# Shaping a nanobody against a cyanobacterial protein

The starting design is a nanobody with no settled place on its target: modelling cannot say with confidence how it sits. That target is a protein from Cyanophyceae annotated as an isopropylmalate/homocitrate/citramalate synthase, possibly just one domain of it.

Target sequence: MPEQQKEEFFYPTAHYRGEFTPENLAFNANLQEFAQRVSLLCGLETSGKIPPGEAYNQIKALWHELKESKKNLLDRIDTEDS

Starting nanobody: QVQLVESGGGLVQAGGSLRLSCAASGRTLVTYSMGWFRQAPGKEREFVAAINFNGRRTYYADSVKGRFTISRDNAKNTVYLQMNSLKPEDTAVYYCAAGKRLGGLRLESDYDYWGQGTQVTVSS

Predicted structure:
């Protein structure tokens, strides 16, 4: 397990406690980015910068990207292991 | 639709600097990641740099690390590439790209929208 990667992922984000593999660390970063983008889209809709349908459609597209991230990082390891 | 327009290219001597800009219009791109690619004549287009939506993560090709800096100004819907210590091998058409992909930002397939490119020529 690459212990050196903790500083790149966890000192700014603090307290990641899952198993330390490159794939898990990368997925955690993508998961946090997903949450931040959803929060930003909600704020844009609330402030009237985008209509509700656009916010919904962009969140739907982000969900698709998160599914691809999971497929690439978590599901590709092994059908037996994960 | 999203339109991306690059500017700031030109002719510069080796060792010089240029700053490329990529302005986005049509839709706000504050939630998009942005990237720069380049293509020299007769070569495949290659990754140069990328920046995620909030500017906290940046990625560079090994050939440009330490010389190029990507940044973004979300209020202006614009991404920048500061190119320092330019070399003749940096000569290319530079393309701006935008995409929603999480994680991997180094591949052309990670991007949904592309500009038409701006020429950078570095003379000896």

Every structure here, and every verdict on whether binding rises, falls or holds, is computed rather than measured. Residues are numbered sequentially along each chain, without an antibody numbering scheme. Each trial mutates the best design so far, called the parent, in its binding loops (CDR1, CDR2 and CDR3) and is compared with it.

## CDR1 and the target's helices

What does T31I do in CDR1?

Prediction: computed binding goes up. The nanobody now takes a definite position, with the backbone of I31 hydrogen bonding to target R37 and its side chain against target L41, Q58 and L62. Trading threonine's hydroxyl for more hydrocarbon plausibly suits those leucines. T31I is carried forward.

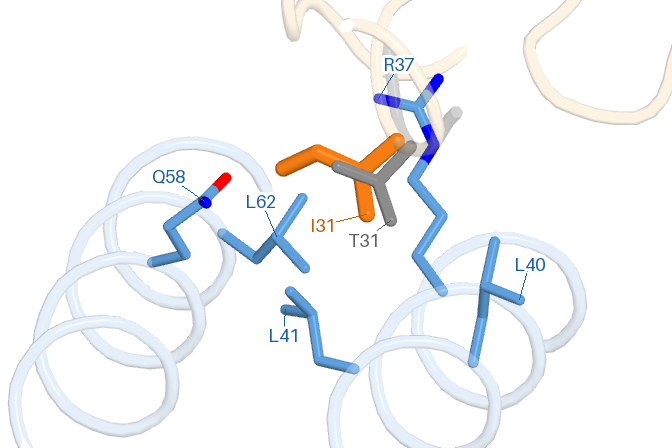
T31I beside target R37, L40, L41, Q58 and L62, with the old side chain gray, the new one orange and the target's residues blue. The close-ups each come from a single predicted structure, whose polar contacts are dashed; only those that persist from model to model count as bonds in the text.

## In and around CDR3

How does R101L in CDR3 fare?

Prediction: computed binding drops sharply. In the parent, R101 forms a salt bridge with target E65. Leucine cannot pair with that charge, which may be why the variant has no reliable placement. The parent stays.

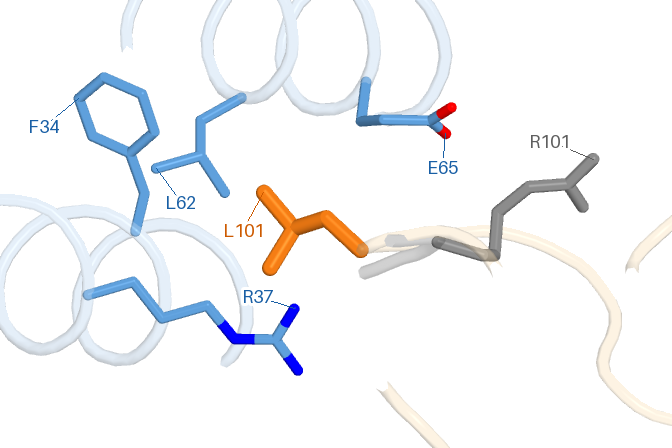
R101L with target F34, R37, L62 and E65.

What about N54L/R101S/L102W, spanning CDR2 and CDR3?

Prediction: computed binding goes far down. The parent's N54 grazes target Q36, R101 pairs with target E65, and L102 lies against target N30, E33, F34, E65 and L66. The variant cannot be placed with confidence. Losing the salt bridge again is a reasonable suspect, though the three effects cannot be separated.

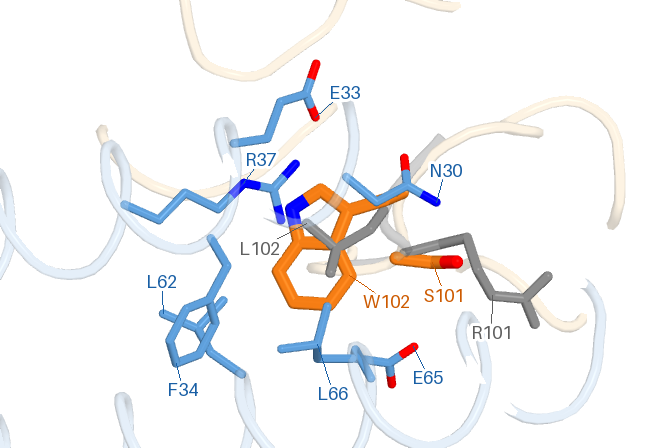
R101S/L102W with target N30, E33, F34, R37, L62, E65 and L66.

What happens with G99Y in CDR3?

Prediction: computed binding goes down. G99 only brushes target R37, and with tyrosine there the binding position becomes uncertain. The loop may need glycine's small size or backbone freedom.

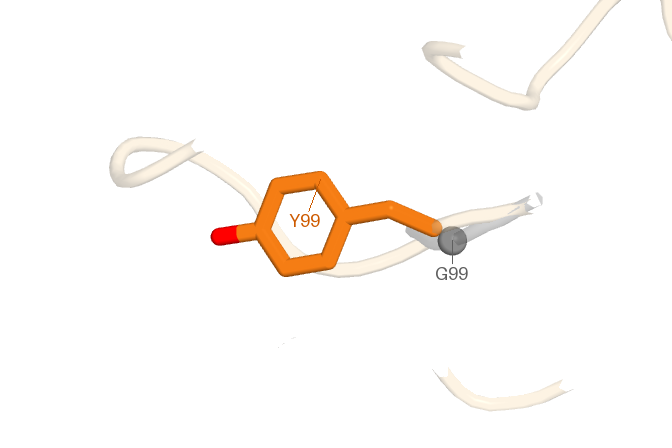
G99Y laid onto the parent's pose, with no target residue near enough to draw.

## CDR1 and the target's loop

What does T28Y do in CDR1?

Prediction: computed binding rises. T28 just skims target I50, E54 and Q58, whereas Y28 rests on target L44 and the loop residues K49 and I50. The broad ring probably covers nonpolar surface that threonine cannot, enough to offset the contacts lost between binder V30 and target L44 and between binder I31 and target L62. T28Y joins T31I in the parent.

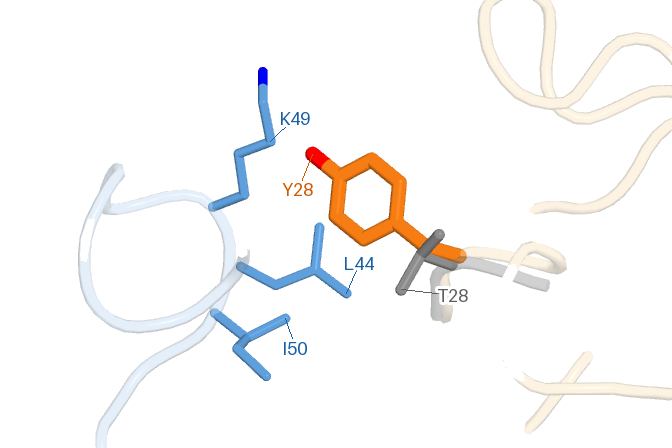
T28Y with target L44, K49 and I50, the old binder laid onto the new pose.

## Across the three binding loops

How does L29I/K100L/L102Q compare with this parent?

Prediction: computed binding goes up by a large margin. Binder position 29 has no steady contact before or after. K100 lies along target A61 and E65, with a backbone hydrogen bond to target R37, while L100 sits on target L62 instead. Q102 exchanges leucine's broad footprint for contact with target N30 and a hydrogen bond to its backbone. Binder I31 also gains packing against target R37 and L40.

A better hydrophobic fit around the target's leucines is one plausible reading, but no single mutation can claim the credit. All three are carried forward.

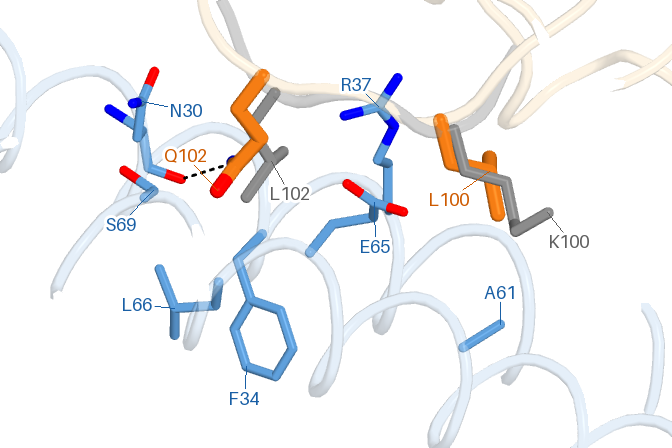
K100L/L102Q with target N30, F34, R37, A61, E65, L66 and S69.

What follows from F53R in CDR2?

Prediction: a steep fall in computed binding. F53 spreads across target E33, Q36, R37 and L40, and the arginine variant finds no dependable position. Although arginine could in principle pair with E33, it removes the ring and brings positive charge toward R37, both likely costs.

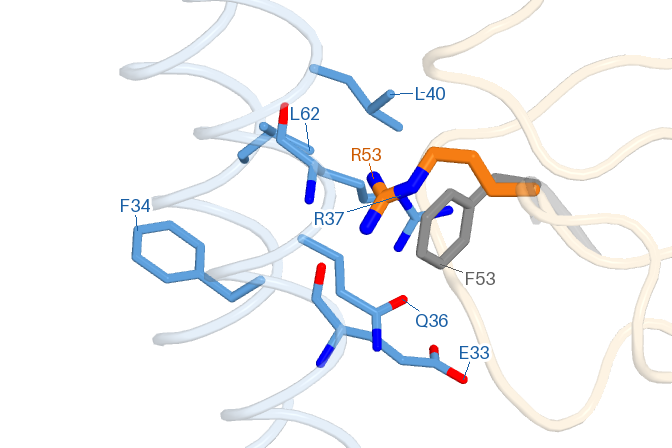
F53R laid onto the parent's pose, with target E33, F34, Q36, R37, L40 and L62.

And S33Y/N52H/Q102S, with a mutation in each loop?

Prediction: computed binding goes down heavily. In the parent, S33 hydrogen bonds to target R37, N52 grazes target E33, and Q102 bonds to the backbone of target N30. The variant has no clear placement. Tyrosine may crowd position 33, or serine may be too short at 102, but this trial cannot tell.

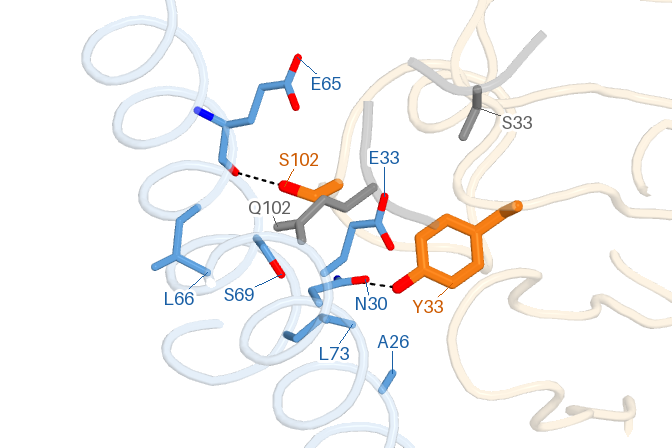
S33Y/Q102S with target residues including N30, E33, E65 and L66.

What does N52L do by itself?

Prediction: computed binding declines. Leucine, like asparagine, hardly meets target E33, so the local contacts do not explain the result. Farther away, binder Y28 shifts from target L44 and K49 toward E54 and Q58, and binder R27 leaves target Q58. The cost may be indirect.

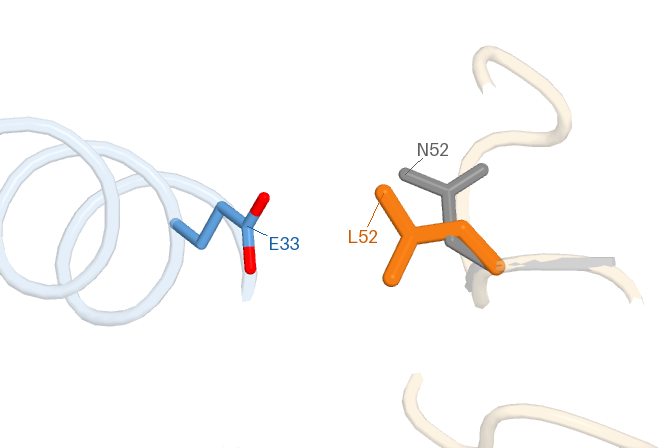
N52L beside target E33.

How does the design respond to G103P in CDR3?

Prediction: computed binding falls a long way. G103 lightly touches target N30, and proline has no lasting contact. Binder Y28 again trades target L44 and K49 for E54 and Q58, while binder R27 moves from target Q58 to K49. Proline restricts the backbone, so it may reshape CDR3 and alter how the whole nanobody sits.

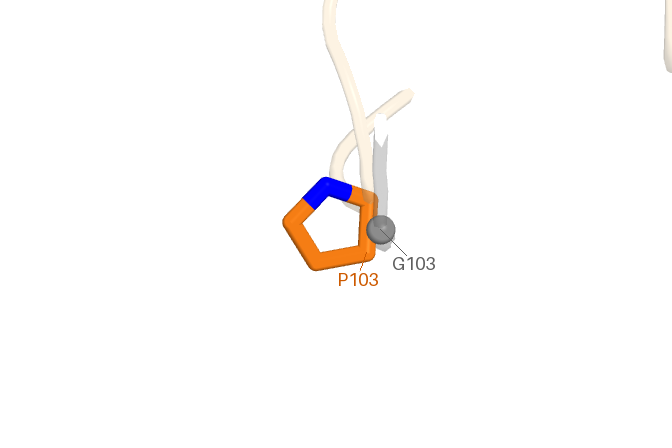
G103P, with no target residue close enough to be drawn.

## Side chains of CDR1 and CDR2

What is the effect of Y28D?

Prediction: computed binding goes down sharply. The tyrosine's packing against target L44, K49 and I50 disappears, and aspartate makes no steady contact, even with the positively charged K49. Binder I31 also loses target Q58, and binder S33 its hydrogen bond to target R37. This patch appears to reward a ring's surface more than a short acidic side chain.

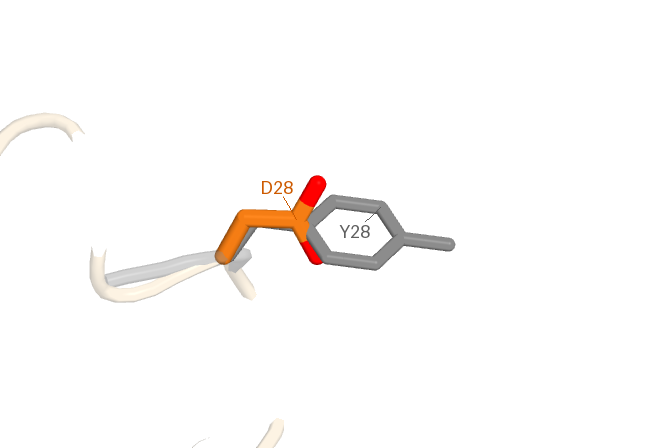
Y28D, the old binder laid onto the new pose, with no target residue near enough to draw.

What about I31F?

Prediction: a large drop in computed binding. Phenylalanine keeps the backbone hydrogen bond to target R37 and still lies against R37, L41 and Q58. It reaches target L44 but gives up L40 and L62, while binder L100 gains a backbone hydrogen bond to target R37. Both side chains are hydrophobic, so shape is the likely difference, with branched isoleucine fitting better than a flat ring.

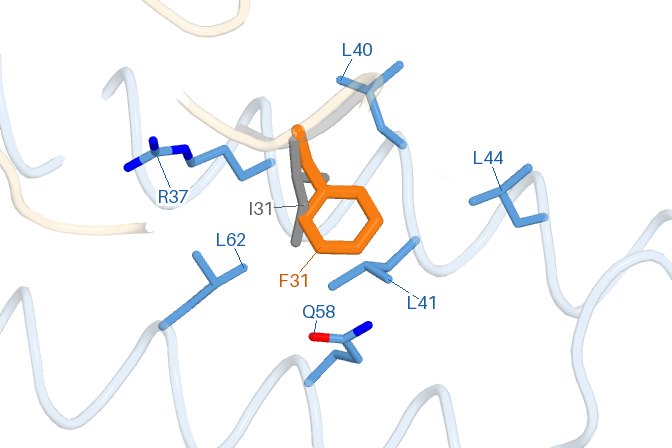
I31F among target R37, L40, L41, L44, Q58 and L62.

Next door, what does Y32A do?

Prediction: computed binding goes far down. Y32 makes only glancing contact with target Q58, yet the alanine variant cannot be reliably positioned. So light a contact does not explain the loss. The ring may support the shape of the nanobody's own loops.

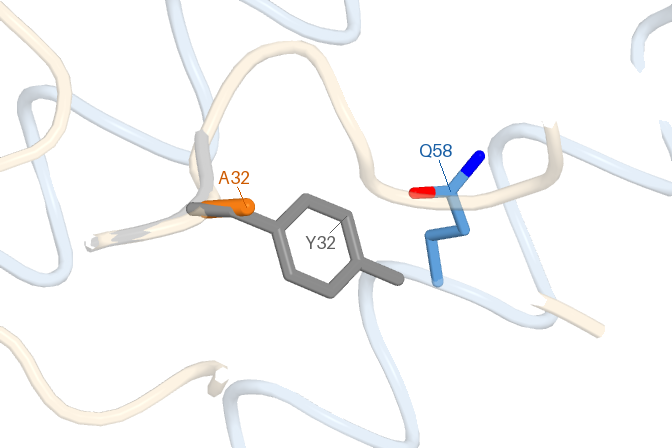
Y32A laid onto the parent's pose, beside target Q58.

How does F53L fare?

Prediction: computed binding falls steeply. Where phenylalanine covers target E33, Q36, R37 and L40, leucine leaves the complex without a convincing arrangement. Taken with F53R, this suggests that the ring's size and flat face matter, since an uncharged, hydrophobic replacement also does badly.

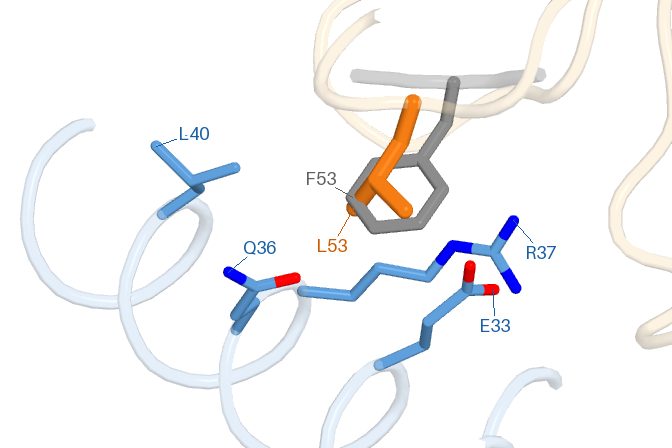
F53L with target E33, Q36, R37 and L40.

## CDR3 and its neighbours near target R37 and E65

What does Q102W do on its own?

Prediction: computed binding goes down. Tryptophan gives up glutamine's hydrogen bond to the backbone of target N30, but spreads over target N30, E33, F34, R37, E65 and L66 and hydrogen bonds to E33. Meanwhile binder Y28 leaves target L44 and K49 for E54, and binder R27 moves from target Q58 to sit against the like-charged K49. The wider local footprint seems to come at the expense of CDR1's fit.

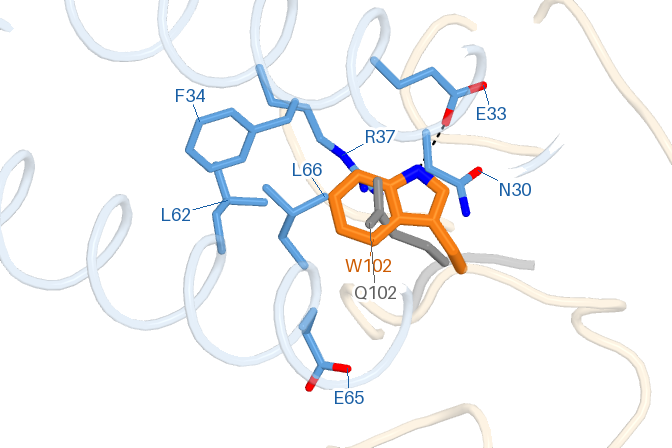
Q102W with target N30, E33, F34, R37, L62, E65 and L66.

What comes of Y28W/N52Y/G99D?

Prediction: computed binding is far lower. The parent's Y28 rests on target L44, K49 and I50, while its N52 and G99 brush target E33 and R37 respectively. All three side chains grow, and no trustworthy placement remains. Crowding is possible, but cannot be pinned on any one mutation.

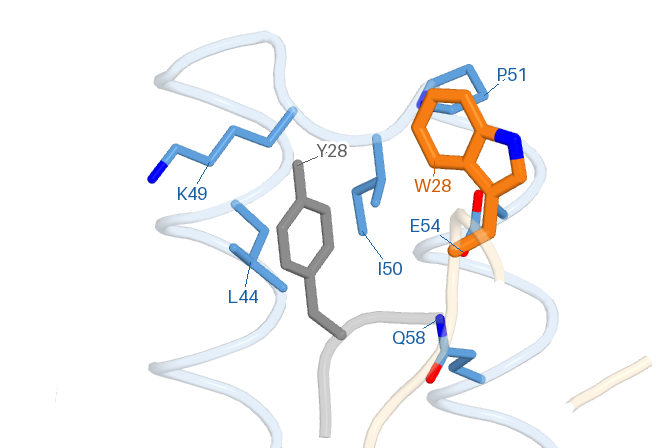
Y28W laid onto the parent's pose, with target L44, K49, I50, P51, E54 and Q58.

And L100D/Q102L/G103A, all within CDR3?

Prediction: computed binding drops greatly. In the parent, L100 meets target L62, Q102 hydrogen bonds to target N30, and G103 skims that same residue. The variant's position is unresolved. A charge beside leucine, a missing hydrogen bond and a stiffer backbone could each contribute.

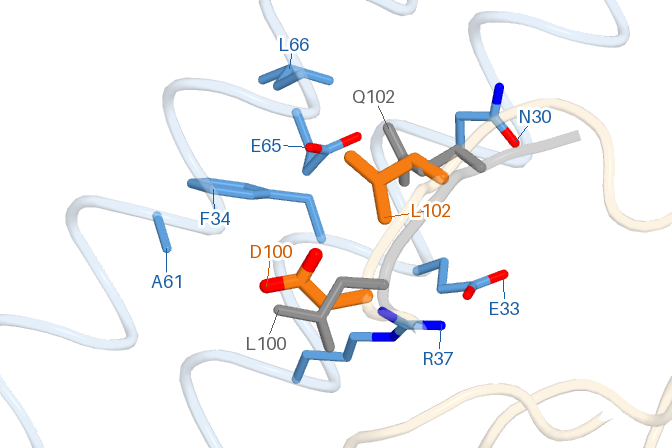
L100D/Q102L with target N30, E33, F34, R37, A61, E65 and L66.

What happens with S33G in CDR1?

Prediction: computed binding holds about level. Serine's hydrogen bond to target R37 is gone and glycine scarcely touches that residue, but binder L100 gains a backbone hydrogen bond to it. One bond may compensate for the other. With no clear gain, the parent keeps S33.

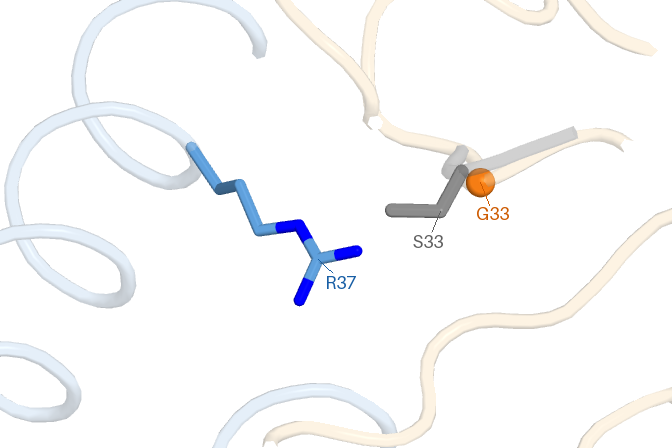
S33G beside target R37.

How does R101M compare with the parent?

Prediction: computed binding goes down. The salt bridge to target E65 gives way to faint contact with target R37 and E65. Methionine is long and flexible but neutral, so this result, like R101L, points to the value of arginine's charge.

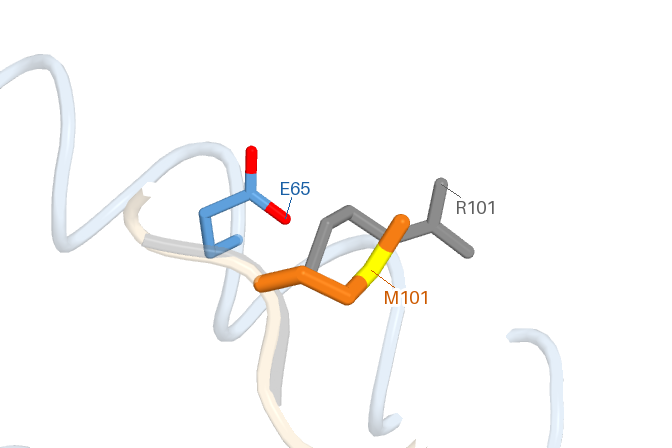
R101M beside target E65.

## The whole interface

The best design overall is T28Y/L29I/T31I/K100L/L102Q. Its computed binding is far above that of the start, and its interface is modelled with confidence.

Final nanobody: QVQLVESGGGLVQAGGSLRLSCAASGRYIVIYSMGWFRQAPGKEREFVAAINFNGRRTYYADSVKGRFTISRDNAKNTVYLQMNSLKPEDTAVYYCAAGLRQGGLRLESDYDYWGQGTQVTVSS

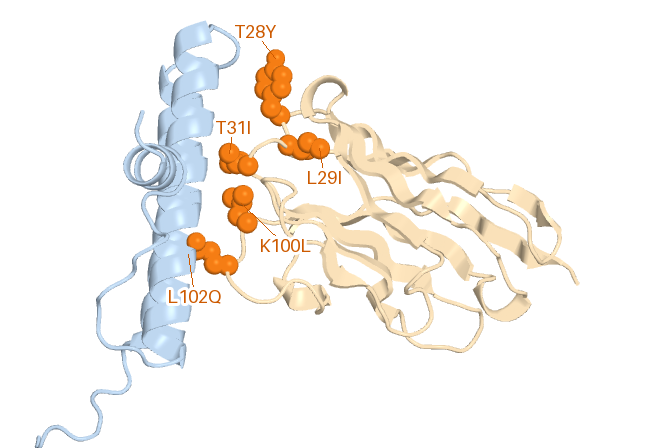
The final complex, with the target pale blue, the binder pale orange and the side chains that differ from the start as orange spheres.

## What this target wants from a binder

The predictions favor well-fitted hydrophobic side chains over the target's L40, L41, L44 and L62. On the binder, that means isoleucine at 31, tyrosine at 28 reaching toward target K49 and I50, and phenylalanine at 53 lying across target E33, Q36, R37 and L40. Leucine at 100 adds contact with target L62, although it arrives together with I29 and Q102 and its own share is unknown.

Around this patch, the predictions favor polar partners: arginine at 101 for target E65, and glutamine at 102 for the backbone of target N30. The final model also pairs binder R57 with target E33 and binder N54 with target Q36, neither tested alone. Target R37 hydrogen bonds to the backbone of binder I31 and to binder S33, where glycine does about as well.

The computed results argue against aspartate at 28, phenylalanine at 31, removing the ring at 32 or 53, and neutralizing 101. They also favor keeping binder N52, G99 and G103, even though these hardly touch the target. As tryptophan at 102 shows, a side chain can cover more of this surface and still lower predicted binding.